# Fitting an antibody to the N-terminal domain of arginine kinase

A surface that mixes oily side chains with acids and exposed backbone poses an awkward chemical problem. A binder gains by covering the hydrophobic parts, but every polar group it buries loses water and needs a new partner. The site on the phosphagen kinase N-terminal domain of Anthopleura japonica arginine kinase presented that mixture, spread over helices and loops, to an antibody Fv.

Every structure here was a computer model of target and binder together, and every binding outcome a prediction from those models.

Target sequence: KKRSVFPEVLKNPEVKSLLRKYLTPELFDSLKDKKTAKGISLYDCINSGVENLDSSCGVYAGDEECYTLFAPLFDKIVEDYHS

Starting antibody: VH: EVQLVESGGGLVQPGGSLRLSCAASGFPFKYFHMNWVRQAPGKGLEWVGEIKSFTKKRTTHYAESVKGRFTISRDDSKNSLYLQMNSLKTEDTAVYYCARRGLLLRFLFFPGENKDPWGQGTTVTVSS VL: DIVMTQTPLSLSVTPGQPASISCKSSQSVLDSKGRNLFNWVLQKPGQSPQRLIYEASKRDSGVPDRFSGSGSGTDFTLKISRVEAEDVGVYYCMQELNGLTFGQGTKLEIK

Antibody residues carry HC or LC for the heavy or light chain, numbered sequentially along each; the others belong to the target. Each mutant was made from, and compared with, the template, meaning the best design so far.

## HC Ala53 and Ile109

The first mutant put alanine in place of HC Ser53, which grazed target His82, and isoleucine in place of HC Phe109, which rested on Ala61 and Tyr67. Predicted affinity was about the same, and the template stayed. HC Ile109 traded that packing for a backbone hydrogen bond to Tyr67, suggesting that the ring was dispensable.

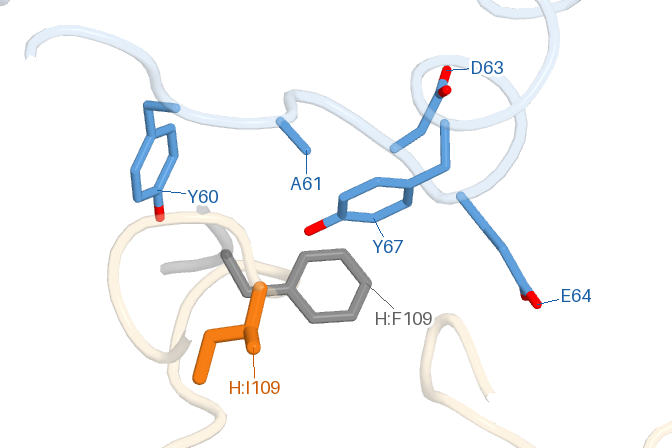
Isoleucine (new, orange) in place of HC Phe109 (old, gray), with target Ala61 and Tyr67 in blue. In every panel, a dashed line is a polar contact in that particular model; some don't hold up in repeat predictions, and the text doesn't count them.

## HC Gln33, Glu54, Met107 and Ser110

Glutamate went in place of HC Phe54 and methionine in place of HC Phe107, rings that lay on target Asp75 and Cys57, respectively. Glutamine replaced HC His33 and serine replaced HC Phe110, both marginal contacts. Predicted binding hardly moved, so none was kept. HC Met107 reached Val59, Phe74, Ile77 and Val78, but the other three made no lasting contact, perhaps cancelling the benefit.

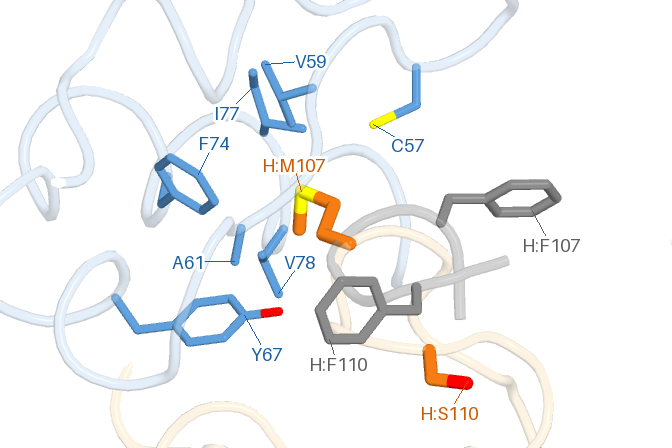
Methionine and serine in place of HC Phe107 and HC Phe110, with target Cys57, Phe74 and Val78.

## HC Ala28 and Leu29, LC Leu29 and Tyr35

Alanine stood in place of HC Pro28, which leaned on target Tyr67, and tyrosine in place of LC Arg35, which hydrogen-bonded to the Tyr81 backbone. Leucines replaced HC Phe29 and LC Val29, neither a steady contact. The mutant was predicted to bind more weakly and was dropped. Its placement on the target was too uncertain to explain why.

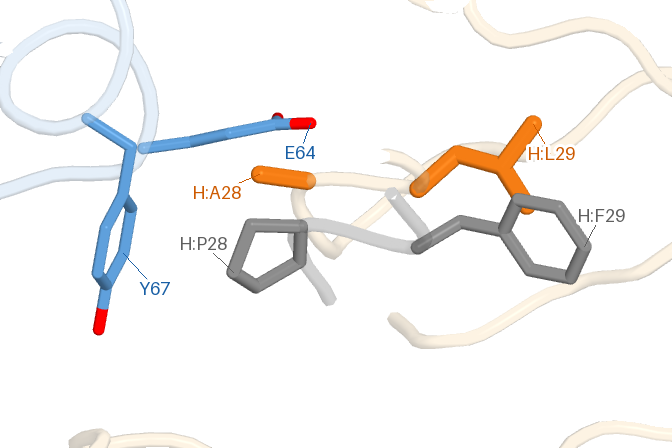
Alanine and leucine in place of HC Pro28 and HC Phe29, with target Glu64 and Tyr67.

## HC His27, Lys55 and Phe108

Phenylalanine came in place of HC Leu108, which touched target Val59 and paired backbones with Ala61. Histidine replaced HC Phe27, which grazed Glu64, and lysine replaced HC Thr55, which lay against Glu79. The set was predicted to impair binding and was discarded. Without a reliable model of the complex, no single substitution could be blamed.

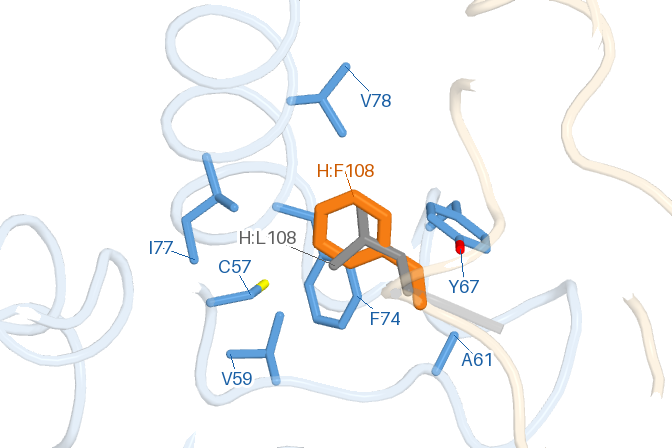
Phenylalanine in place of HC Leu108, with target Val59, Ala61 and Tyr67.

## HC Phe108 and Ile113

Phenylalanine again went in place of HC Leu108, beside target Val59 and Ala61, now with isoleucine in place of HC Glu113, which had no steady partner. Predicted affinity was higher, and this became the template. HC Phe108 settled against Tyr67 and Val78, while HC Ile113 made no lasting contact. The ring plausibly covered that hydrophobic surface better, although it had not rescued the previous mutant, and removing a charge near an acidic target may also have helped.

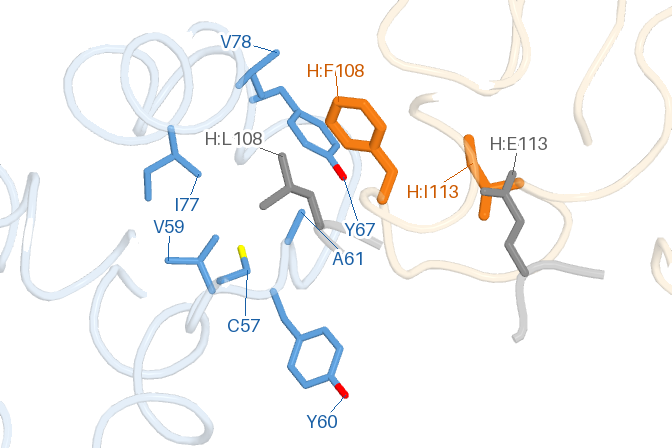
Phenylalanine and isoleucine in place of HC Leu108 and HC Glu113, with target Tyr67 and Val78.

## HC Val33, His56, Val107 and Leu109

Valines went in place of HC His33, which contacted target His82 and Ser83, and HC Phe107, which now covered Cys57, Val59, Ile77, Val78 and Tyr81. Histidine replaced HC Lys56 and leucine replaced HC Phe109, both glancing contacts. A predicted loss left the template unchanged. HC Val33 fell out of contact, and HC Val107 packed only against Val59 and Phe74, so the smaller side chains may have lacked reach.

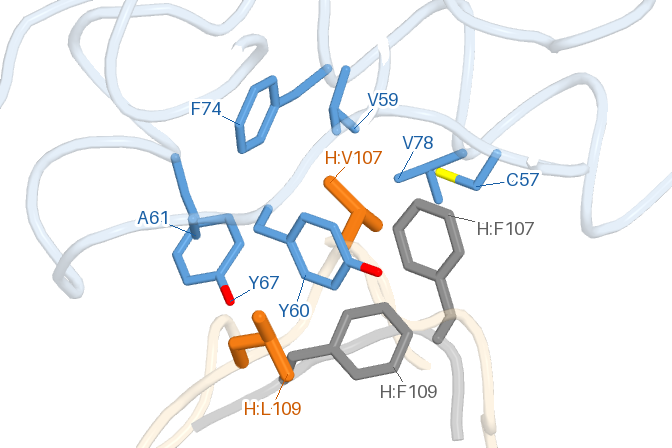
Valine and leucine in place of HC Phe107 and HC Phe109, with target Val59, Tyr60 and Phe74 and the old binder overlaid on the new pose.

## HC Asn31, Gln33 and His104

This mutant had asparagine in place of HC Tyr31, which spanned target Tyr67, Asp75 and Val78. Glutamine replaced HC His33, beside His82, and histidine replaced HC Leu104, against Tyr81 and His82. Predicted affinity was lower, and the mutant was set aside. HC Asn31 still hydrogen-bonded to Asp75 but lost Tyr67, and the other two positions gave up their packing. New polar contacts to Glu79 apparently did not compensate.

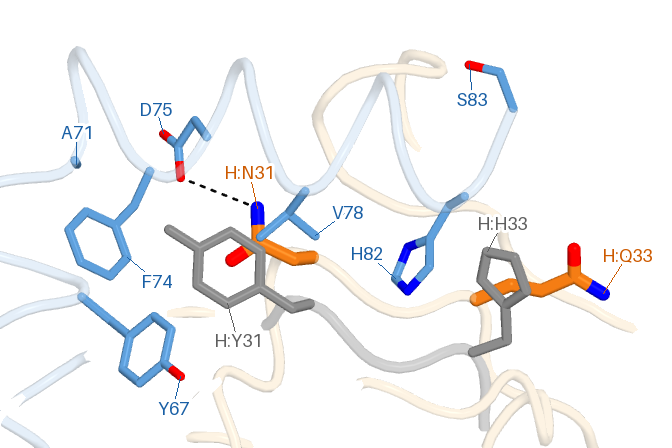
Asparagine and glutamine in place of HC Tyr31 and HC His33, with target Tyr67, Asp75 and His82.

## HC Asn103, Pro105, Glu107 and Lys114

Asparagine went in place of HC Leu103, which brushed target Tyr81, and glutamate in place of HC Phe107, with its broad hydrophobic footprint. Proline replaced HC Leu105 and lysine replaced HC Asn114, neither in steady contact. The mutant was predicted to bind far more tightly and became the template.

HC Asn103 hydrogen-bonded to His82 through both backbone and side chain, and HC Pro105 lay against Tyr81. HC Glu107 only skimmed the loop around Val59, while HC Phe108 now covered Phe74 as well. Better polar pairing and a stiffer antibody loop could explain the gain, but the four substitutions were not tested separately.

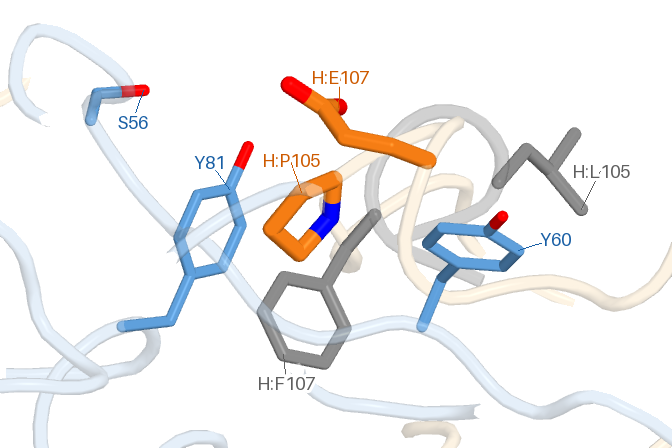
Glutamate and proline in place of HC Phe107 and HC Leu105, with target Ser56, Tyr60 and Tyr81 and the old binder overlaid on the new pose.

## HC Tyr30 and Met108, LC Asn33

Tyrosine stood in place of HC Lys30, which formed a salt bridge with target Asp75, and methionine in place of HC Phe108, against Tyr67, Phe74 and Val78. Asparagine replaced LC Lys33, now a faint contact. Predicted affinity held level, and the template stayed. HC Tyr30 found Thr68, and HC Met108 covered Cys57, Phe74 and Val78, suggesting that a long, flexible hydrophobe could stand in for the ring.

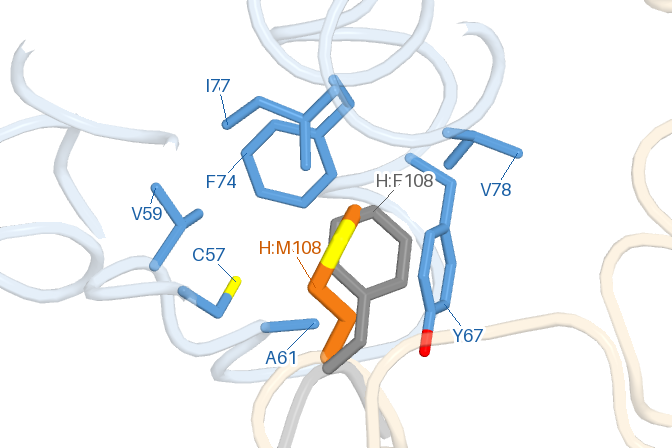
Methionine in place of HC Phe108, with target Cys57, Phe74 and Val78.

## HC Val30 and LC Thr33

Valine came in place of HC Lys30, the partner of target Asp75 and the Tyr67 backbone, and threonine in place of LC Lys33, which grazed Asp80, Tyr81 and Ser83. The pair was predicted to weaken binding and was not kept. Neither newcomer held a contact. Losing the salt bridge may have mattered here because valine, unlike tyrosine, offered nothing in return.

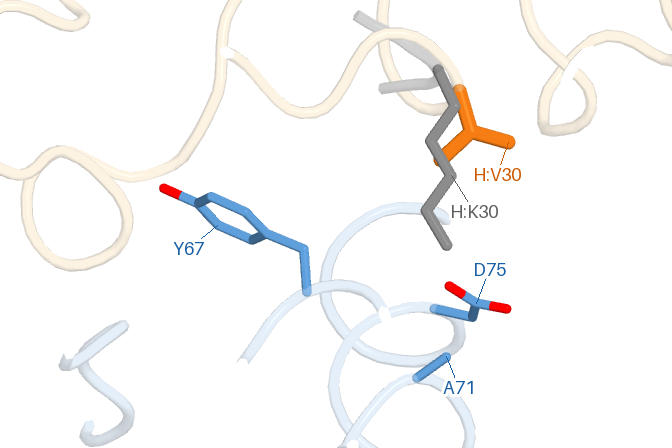
Valine in place of HC Lys30, with target Tyr67, Ala71 and Asp75.

## HC Ala28, His106 and Leu108

Leucine returned in place of HC Phe108, which covered target Tyr67, Phe74 and Val78. Alanine replaced HC Pro28, also on Tyr67, and histidine replaced the unengaged HC Arg106. This mutant was predicted to bind more weakly and was dropped. HC Ala28 kept its contact, but HC Leu108 shifted to Val59 and Phe74, and the salt bridge to Asp75 disappeared. Poorer coverage of Tyr67 and Val78 was one likely cost.

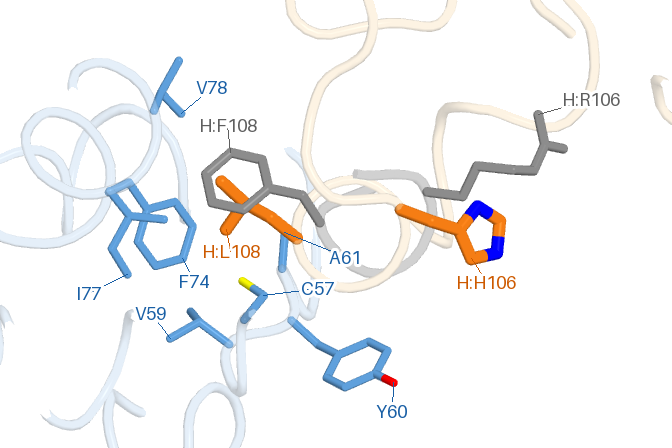
Leucine and histidine in place of HC Phe108 and HC Arg106, with target Val59, Phe74 and Val78.

## HC Gln104 and LC Val35

Glutamine went in place of HC Leu104, which rested on target Val78, and valine in place of LC Arg35, which lay along Tyr81 and hydrogen-bonded to it. The predicted loss was large, and the template stood. No dependable arrangement of the complex emerged, so blaming the removal of those contacts remained a guess.

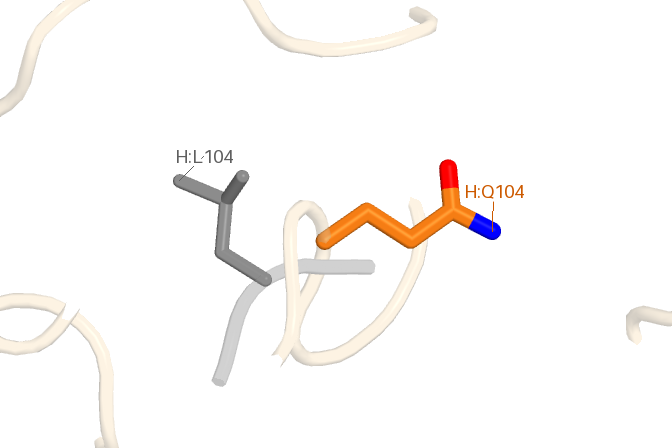
Glutamine in place of HC Leu104, with the old binder overlaid on the new pose and no target residue near enough to draw.

## HC Leu109 and Val113

Here leucine sat in place of HC Phe109, which only brushed target Ala61 and Tyr67, and valine in place of HC Ile113, which had no steady contact. Predicted binding was essentially unchanged, and neither was adopted. Both merely grazed Tyr67, as might be expected of tolerant positions at the rim.

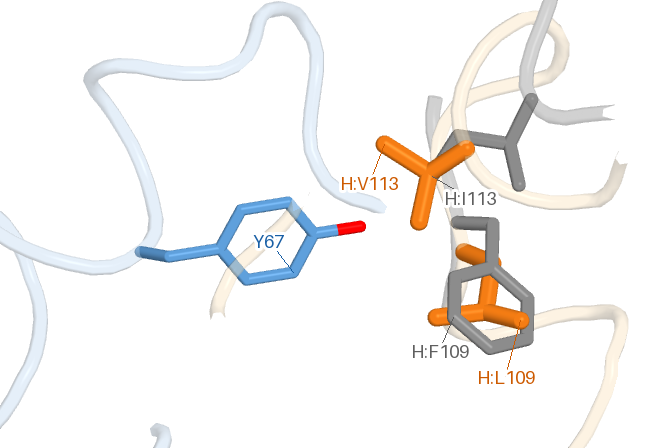
Leucine and valine in place of HC Phe109 and HC Ile113, with target Tyr67.

## HC Ala53, Asp107, Leu109 and Pro110

Proline came in place of HC Phe110, which lay across target Ala61, Asp63, Glu64 and Tyr67. At lighter contacts, alanine replaced HC Ser53, aspartate replaced HC Glu107 and leucine replaced HC Phe109. There was no clear predicted gain or loss, so the template remained. HC Pro110 hardly reached the target, but HC Asp107 met Cys57 and hydrogen-bonded to the Gly58 backbone, possibly making up the difference.

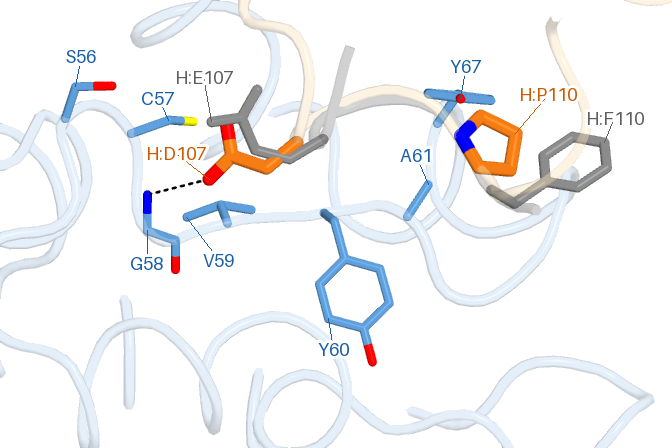
Aspartate and proline in place of HC Glu107 and HC Phe110, with target Cys57, Gly58 and Tyr67.

## HC Glu28, Leu103 and Thr104

Leucine went back in place of HC Asn103, the partner of target His82. Glutamate replaced HC Pro28, on Tyr67, and threonine replaced HC Leu104, on Val78. Predicted affinity was much lower, and the mutant was discarded. The antibody shifted: HC Glu28 still touched Tyr67, but HC Leu103 held His82 by backbone alone and HC Thr104 left Val78. Exchanging polar and hydrophobic character at these neighbours probably spoiled the fit.

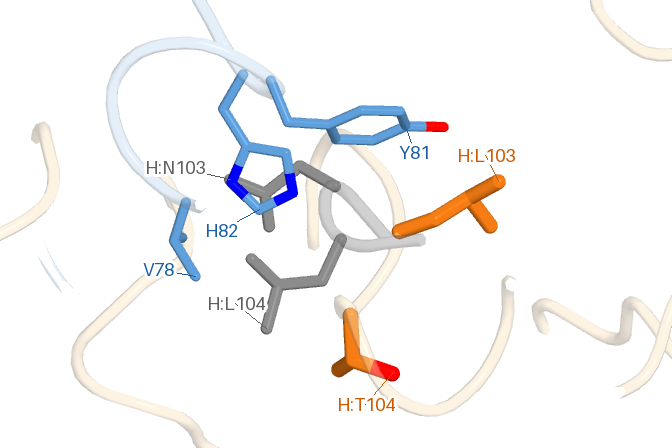
Leucine and threonine in place of HC Asn103 and HC Leu104, with target Val78, Tyr81 and His82.

## HC Met104, Leu107 and Val108

Methionine stood in place of HC Leu104 and valine in place of HC Phe108, both of which touched target Val78, while leucine replaced the lightly engaged HC Glu107. Together they were predicted to impair binding severely, and none was kept. HC Leu107 paired backbones with Tyr60, HC Met104 only grazed Tyr81, and HC Val108 moved to Cys57 and Ile77. Withdrawing from Val78 at both positions was a plausible cause.

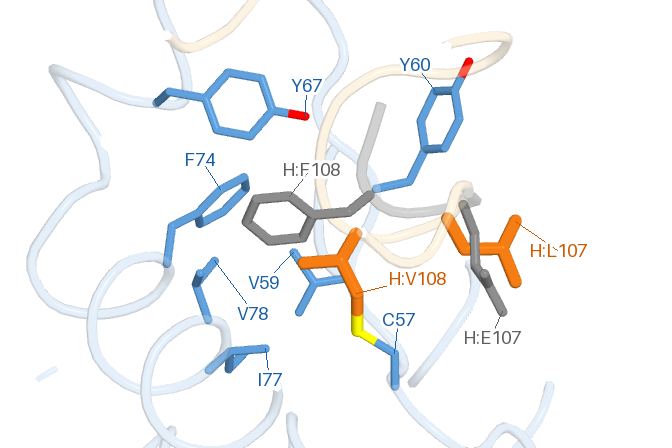
Valine and leucine in place of HC Phe108 and HC Glu107, with target Cys57, Ile77 and Val78.

## HC Ile105, Leu108, Tyr109 and Tyr111

Isoleucine went in place of HC Pro105, against target Tyr81, and leucine in place of HC Phe108, against Tyr67, Phe74 and Val78. Tyrosines replaced HC Phe109 and HC Pro111, both brushing Ala61. A large predicted loss ruled this mutant out. HC Ile105 moved to His82, and HC Leu108 packed against Val78 alone. Although HC Tyr109 picked up Tyr67, that apparently could not offset losing the original ring and the rigid prolines.

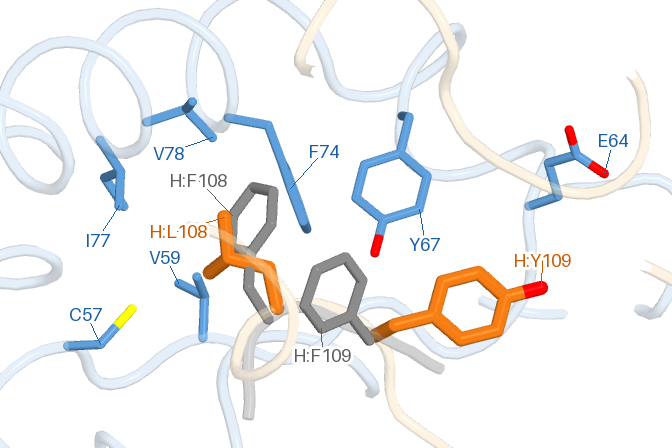
Leucine and tyrosine in place of HC Phe108 and HC Phe109, with target Tyr67, Phe74 and Val78.

## HC Phe104, Val107 and Asn110, LC Val33

Phenylalanine came in place of HC Leu104, on target Val78, and asparagine in place of HC Phe110, which reached from Ala61 to Tyr67. Valines replaced HC Glu107 and LC Lys33, both faint contacts. The mutant was predicted to bind far more weakly and was dropped. HC Phe104 touched Tyr67 and Val78, and HC Val107 touched Cys57 and Tyr60. HC Asn110 lost the ring's packing, but so had the tolerated proline, so the contacts did not readily explain this result.

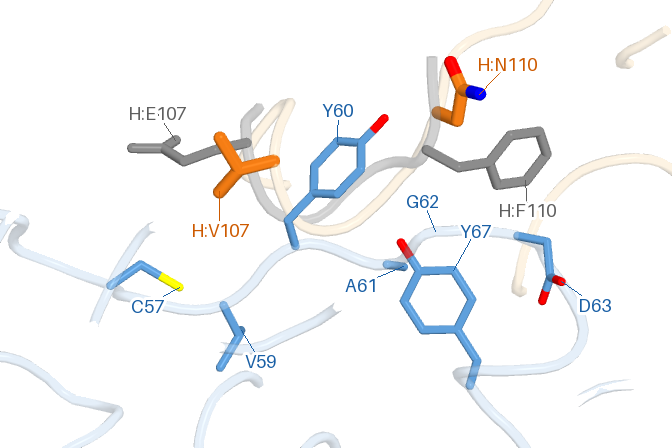
Valine and asparagine in place of HC Glu107 and HC Phe110, with target Cys57, Tyr60 and Ala61.

## HC Pro106, LC Lys32 and His33

Proline went in place of the unengaged HC Arg106, and lysine in place of LC Ser32, which grazed target Ser83. Histidine replaced LC Lys33, loosely beside Asp80, Tyr81 and Ser83. The set was predicted to strengthen binding slightly and was carried forward. LC Lys32 hydrogen-bonded to the backbone of Tyr81, His82 and Ser83, while LC His33 lay against Tyr81 and bonded to its backbone. Carbonyls at a helix end often lack partners, so these donors plausibly helped, though the proline may have contributed too.

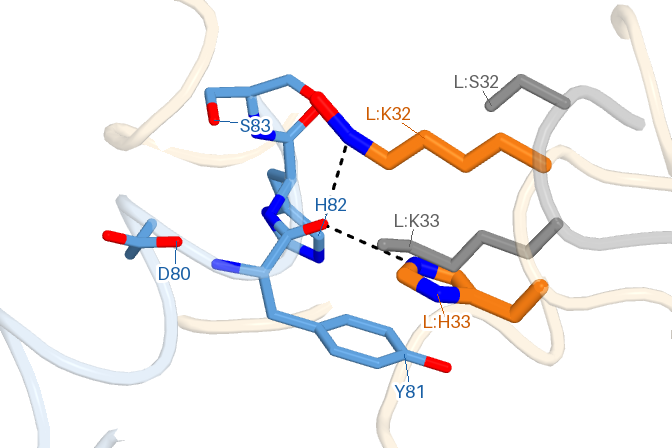
Lysine and histidine in place of LC Ser32 and LC Lys33, with target Tyr81, His82 and Ser83 and the old binder overlaid on the new pose.

## The resulting antibody

That mutant was the best overall, with a confidently modelled interface and a predicted affinity far higher than the starting antibody's. It had acquired HC Asn103, Pro105, Pro106, Glu107, Phe108, Ile113 and Lys114, along with LC Lys32 and His33.

Final antibody: VH: EVQLVESGGGLVQPGGSLRLSCAASGFPFKYFHMNWVRQAPGKGLEWVGEIKSFTKKRTTHYAESVKGRFTISRDDSKNSLYLQMNSLKTEDTAVYYCARRGNLPPEFFFPGIKKDPWGQGTTVTVSS VL: DIVMTQTPLSLSVTPGQPASISCKSSQSVLDKHGRNLFNWVLQKPGQSPQRLIYEASKRDSGVPDRFSGSGSGTDFTLKISRVEAEDVGVYYCMQELNGLTFGQGTKLEIK

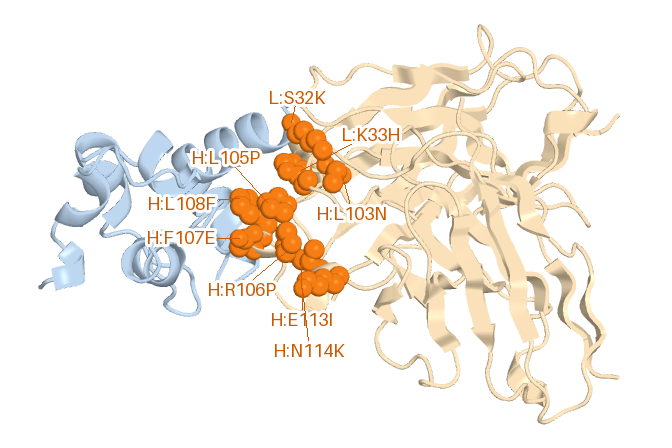
The whole final complex, with the target pale blue, the binder pale orange and side chains that differ from the start as orange spheres.

## What this target wants from a binder

Because substitutions always came in groups, preferences at single positions remained inferences. The predictions favored hydrophobic cover over target Tyr67, Phe74 and Val78, supplied by HC Tyr31, HC Leu104 and HC Phe108. Methionine appeared acceptable at HC 108, whereas leucine and valine accompanied predicted losses, as did every replacement of HC Leu104.

Around that patch, they favored matched polar groups: HC Lys30 for Asp75, HC Asn103 for His82, and the donors LC Lys32, LC His33 and LC Arg35 around Tyr81 and the helix end. The best designs also set a rigid HC Pro105 against Tyr81 and had an acid at HC 107, while HC 109 tolerated several hydrophobic side chains.

The predictions argued against shrinking the central aromatic residues, replacing LC Arg35, or giving up a polar contact with nothing in return. They favored hydrophobic bulk where the target was itself hydrophobic, and hydrogen-bond partners along its polar edge.